The target was an acylphosphatase from Methanosarcinaceae.

Target sequence: MTTEETVRAKIFVSGRVQGVGFRRFAKNAAERFGVDCNPINLRDGRVFVLAEGRQESLELLINELRKGPTFAHVEYVDVTFEKALGNVYELS

Starting antibody Fv: VH: EVTLKESGPALVKPTQTLTLTCTFSGFSHNFSDMNFGWIRQPPGKALEWLANIHPNDDKLYNPSLKNRLTISKDTSKNQVVLTMTNMDPVDTATYYCARVFVDAFDVWGQGTMVTVSS VL: DIQMTQSPSSLSASVGDRVTITCLASEDIGEQVAWYQQKPGKAPKLLIYAADILDSGVPSRFSGSGSGTDYTLTISSLQPEDFATYYCQQSDSDSDTFGGGTKVEIK

Nobody measured binding here; every structure and outcome below was computed.

## Step 1: heavy H54K, light D92E

The first step paired heavy H54K with light D92E (each chain numbered sequentially). Heavy H54, in CDR-H2, lay against target D44, while light D92, in CDR-L3, had no steady partner. Predicted binding was judged far worse than for the starting design, which was retained. The complex could not be placed reliably, so no contacts told us which swap was responsible.

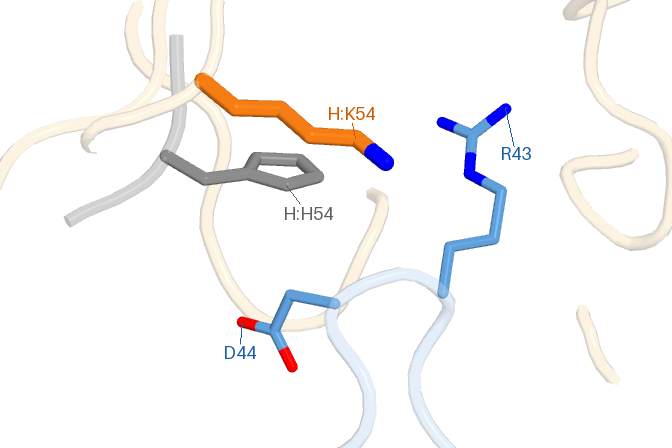
Heavy H54K with target R43 and D44, the old side chain in gray, the new in orange and the target in blue. In every panel, a dashed line is a polar contact in that particular model; the description keeps to bonds found in a majority of the models.

## Step 2: light Q32A

Light Q32A trimmed a CDR-L1 glutamine that grazed target I40 and N41. Modelled binding strength seemed higher than at the start, and this became the best design so far. The alanine made no lasting contact. Perhaps a flexible polar side chain had cost more to accommodate than its glancing contacts repaid.

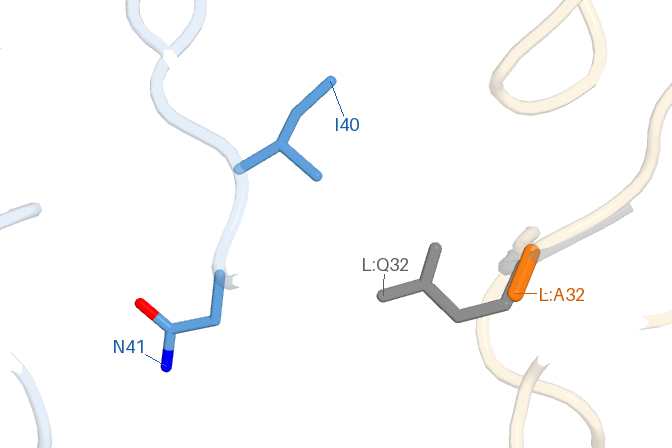
Light Q32A with target I40 and N41.

## Step 3: heavy M34L, light D92Y

Heavy M34L changed a CDR-H1 residue with no steady target contact, and light D92Y replaced an aspartate that now brushed target R43. The mutant was expected to bind far less avidly than the best design so far and was dropped. Its pose was uncertain. Both swaps of light D92 had accompanied large losses, but neither was made alone.

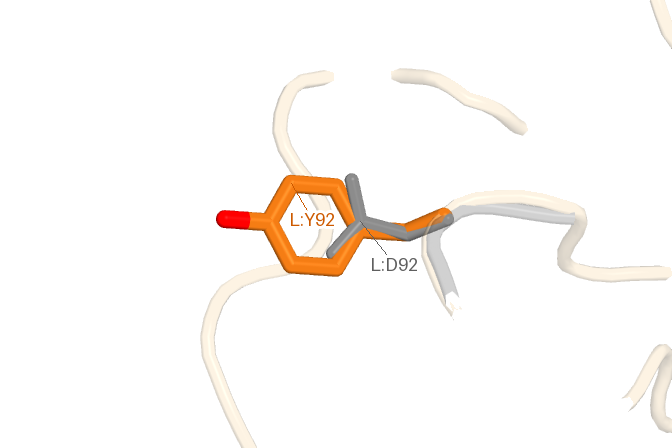
Light D92Y, with the old binder laid onto the new pose.

## Step 4: heavy H54L, heavy P55L

Heavy H54L and P55L put adjacent leucines into CDR-H2. The histidine had rested on target R43 and D44, and the proline had no regular partner. Predicted binding moved upward, and both swaps were carried forward. Heavy L54 still met target R43, while heavy L55 reached target D44 and R46. Leucine can lie along the aliphatic stems of charged side chains, so broader packing was a plausible reason, though neither swap could be credited separately.

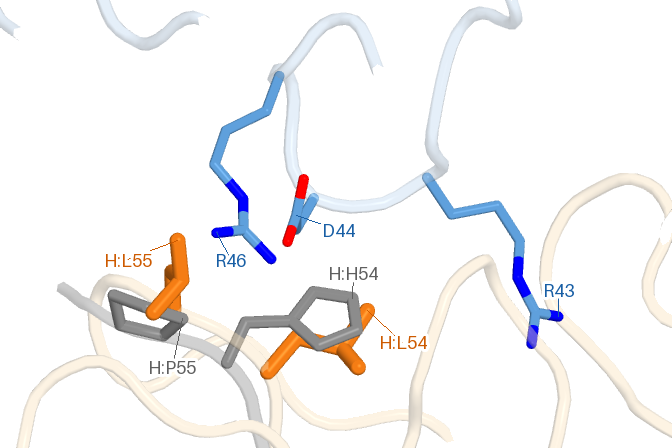
Heavy H54L and P55L with target R43, D44 and R46.

## Step 5: light S91K

Light S91K replaced a CDR-L3 serine whose backbone hydrogen-bonded to target R43. In the prediction, the swap made the antibody bind far worse, and it was discarded. No dependable pose emerged. A long, positive side chain may have been hard to fit so near the target's arginine.

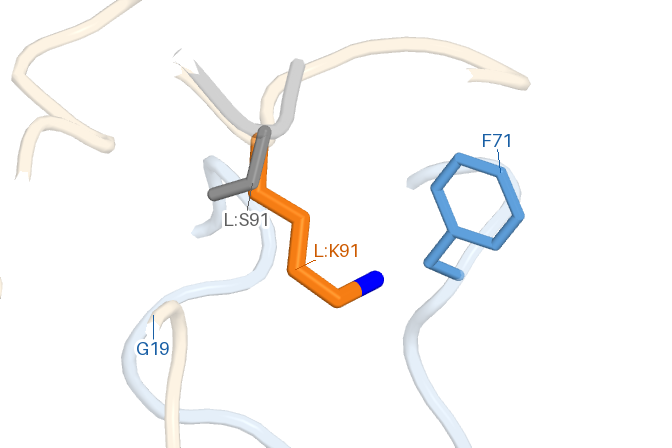
Light S91K with target G19 and F71, the old binder laid onto the new pose.

## Step 6: heavy F101L, light Y49W

Heavy F101L removed a CDR-H3 ring that covered target K10, F12 and F48, while light Y49W enlarged a framework residue skimming target F48 and L50. Against the best design so far, computed binding was judged far worse, and neither swap was kept. The pose was too uncertain to read. Lost aromatic packing or crowding by the tryptophan could each have contributed.

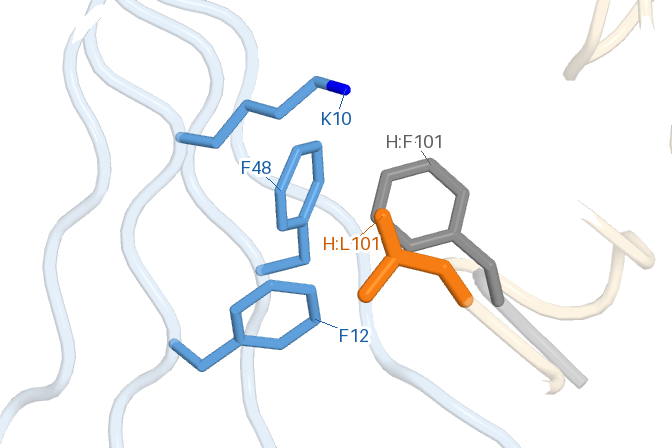
Heavy F101L with target K10, F12 and F48.

## Step 7: heavy D58R, light S91N

Heavy D58R reversed the charge of a CDR-H2 residue with no stable contact, and light S91N changed the serine whose backbone bonded to target R43. Predicted binding strength came out higher, making this the best design so far. Heavy R58 hydrogen-bonded to the backbone of target R43, and light N91 preserved the existing backbone bond. The added bond was a tempting explanation, but the swaps were not separated. Light position 91 evidently accepted a compact, neutral amide where it had not accepted lysine.

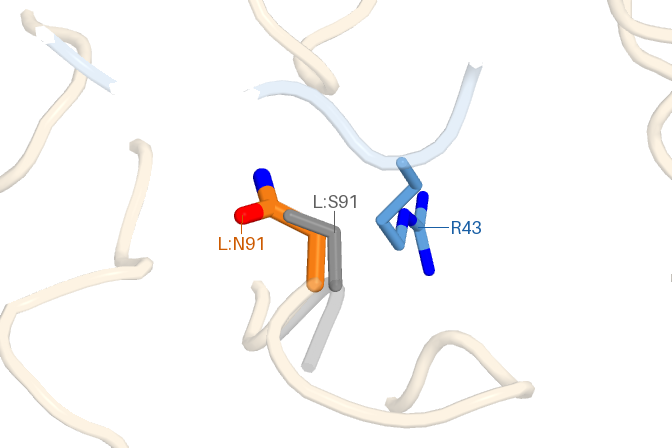
Light S91N with target R43.

## Step 8: light V33L

Light V33L enlarged a CDR-L1 residue that had no persistent contact with the target. The mutant was expected to bind about as avidly as the best design so far, so valine stayed. Leucine found no partner either, consistent with a conservative change outside the contact surface.

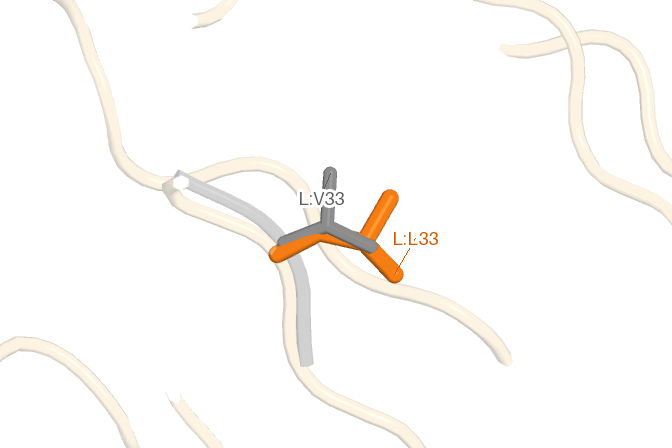
Close-up of light V33L.

## Step 9: heavy V102L

Heavy V102L added one carbon to a CDR-H3 valine nestled against target I40, L42 and F48. Predicted binding went sharply downward, and the swap was rejected. The leucine touched target F12, L42 and F48 in a shifted pose. Heavy F101 lost target K10 and F48, and heavy L54 lost a contact with target D44. New packing by heavy D103, light Y49 and light A50 did not compensate. This hydrophobic patch probably fitted valine too closely to take a longer side chain without displacing its neighbours.

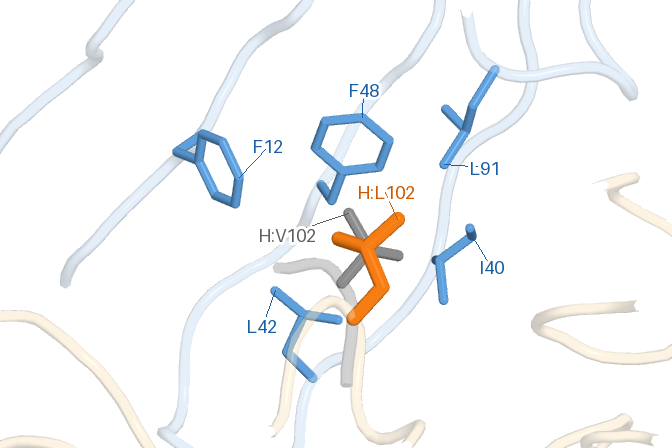
Heavy V102L with target F12, I40, L42, F48 and L91.

## Step 10: heavy D103N

Heavy D103N neutralized a CDR-H3 aspartate that lay against target R43, bonded to its backbone and formed a salt bridge with it. The swap made modelled binding far worse and was not kept. Asparagine hydrogen-bonded to the backbone of target N41 and R43 and touched target L42, but the salt bridge was gone. Neutral hydrogen bonds apparently could not stand in for the charge.

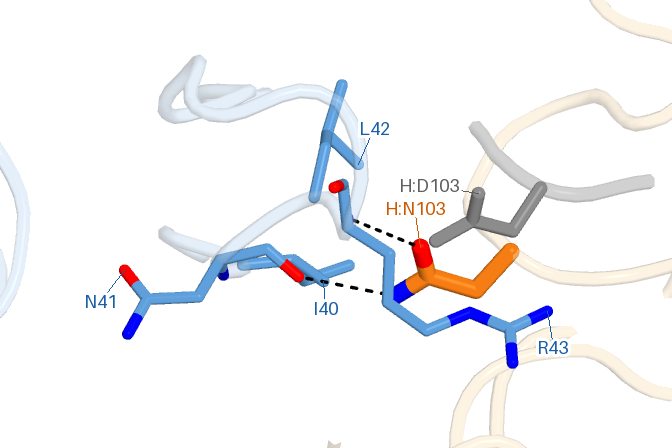
Heavy D103N with target I40, N41, L42 and R43.

## Step 11: light Y49N

Light Y49N shrank the framework tyrosine that lightly touched target F48 and L50. Predicted binding was rated far below the best design so far, and tyrosine remained. The asparagine only grazed target L91, and the pose moved. Light I53 left target L50 for Y89 and E90, and light S56 lost its hydrogen bond to target E82. Despite its slight contacts, the ring may have held the light chain in register.

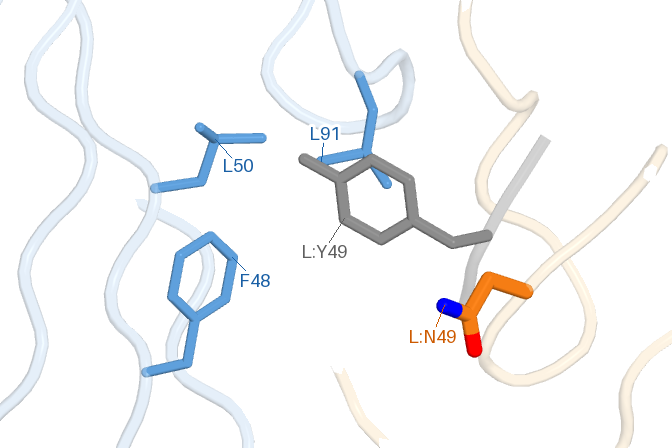
Light Y49N with target F48, L50 and L91.

## Step 12: heavy D33S, heavy L55V

Heavy D33S replaced a CDR-H1 aspartate just within reach of target R46, and heavy L55V shortened the leucine resting on target D44 and R46. Computed binding strength seemed lower than for the best design so far, and both were dropped. Valine kept only target D44, and serine made no steady contact. Both positions had let go of target R46, which might explain the loss.

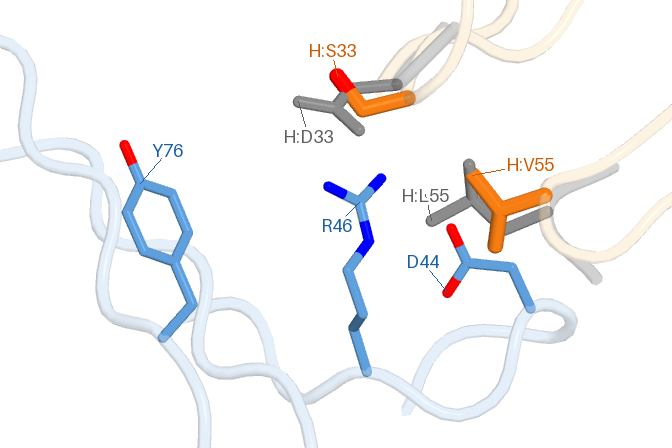
Heavy L55V and D33S with target D44, R46 and Y76.

## Step 13: light L54Q

Light L54Q put a polar residue in place of a CDR-L2 leucine that brushed target R8, L85 and N87. The mutant was expected to bind much like the best design so far, which stood. Glutamine kept only a faint contact with target R8, suggesting that these peripheral contacts contributed little.

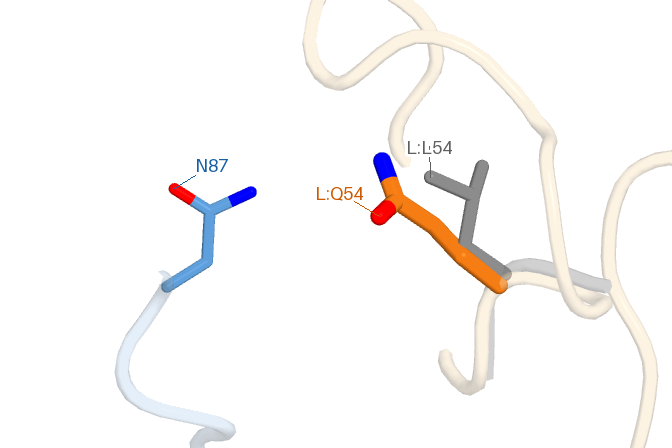
Light L54Q with target N87.

## Step 14: heavy D103E, light I53L

Heavy D103E lengthened the aspartate paired with target R43, and light I53L changed the branching of a CDR-L2 residue lying on target L50. Predicted binding fell steeply, and neither swap was adopted. Yet glutamate retained the salt bridge and backbone bond and added target L42, while leucine still met target L50. The contacts did not explain the loss or single out either swap.

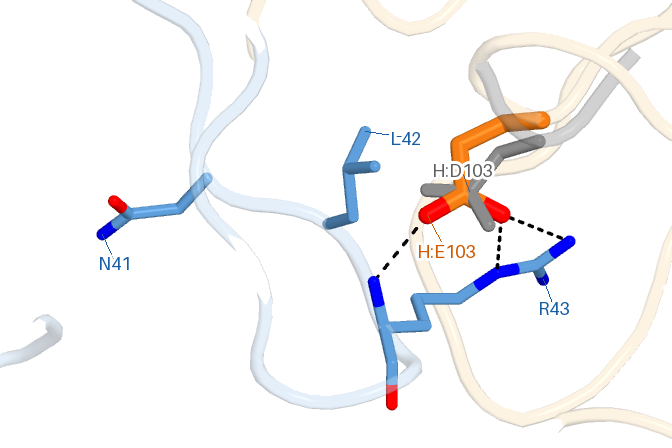
Heavy D103E with target N41, L42 and R43.

## Step 15: light D52F

Light D52F exchanged a CDR-L2 aspartate resting against target L91 for an aromatic ring. In the prediction, the antibody bound about the same, so aspartate stayed. Phenylalanine lay against target Y89 and E90 instead, perhaps trading one peripheral contact for others of similar worth.

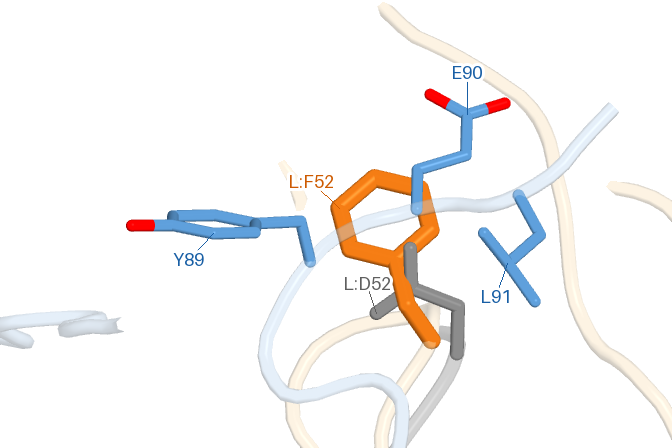
Light D52F with target Y89, E90 and L91.

## The final design

The best design overall came from step 7 and carried heavy H54L, P55L and D58R with light Q32A and S91N. It was predicted to bind far better than the start, with a confidently modelled interface.

Final sequence: VH: EVTLKESGPALVKPTQTLTLTCTFSGFSHNFSDMNFGWIRQPPGKALEWLANILLNDRKLYNPSLKNRLTISKDTSKNQVVLTMTNMDPVDTATYYCARVFVDAFDVWGQGTMVTVSS VL: DIQMTQSPSSLSASVGDRVTITCLASEDIGEAVAWYQQKPGKAPKLLIYAADILDSGVPSRFSGSGSGTDYTLTISSLQPEDFATYYCQQNDSDSDTFGGGTKVEIK

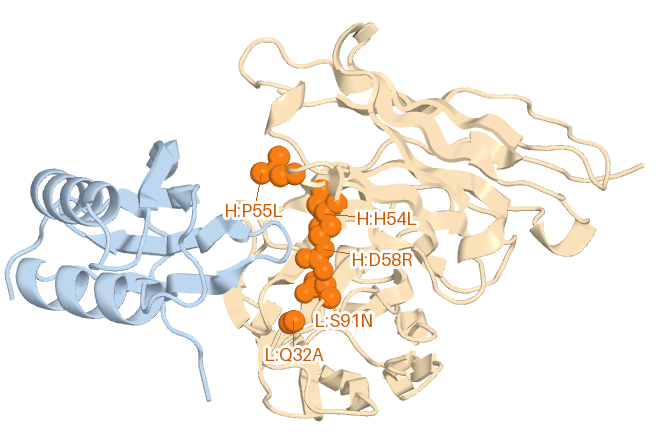
The final complex, with the target in pale blue, the binder in pale orange and side chains changed from the start as orange spheres.

## What the target wanted

The predictions favored a binder that surrounded the target's R43–D44 loop. Target R43 took salt bridges from heavy D103 and light D96, hydrogen bonds from the backbones of light N91 and S93, and a bond to its own backbone from heavy R58. Heavy N35 bonded to target D44, and leucines at heavy 54 and 55 spread the packing out to target R46.

On the target's strands, they favored closely fitted hydrophobic side chains: aromatic heavy F101 and compact heavy V102 around target F48, light I53 on target L50, and light Y49 alongside. Light S56 added a hydrogen bond to target E82.

The clearest things to avoid were neutralizing heavy D103, enlarging heavy V102, shrinking light Y49 and putting lysine at light 91. Replacing light D92 or heavy F101, or lengthening heavy D103, also looked risky, though only in paired swaps. The swaps at light 33, 52 and 54 left predicted binding about level.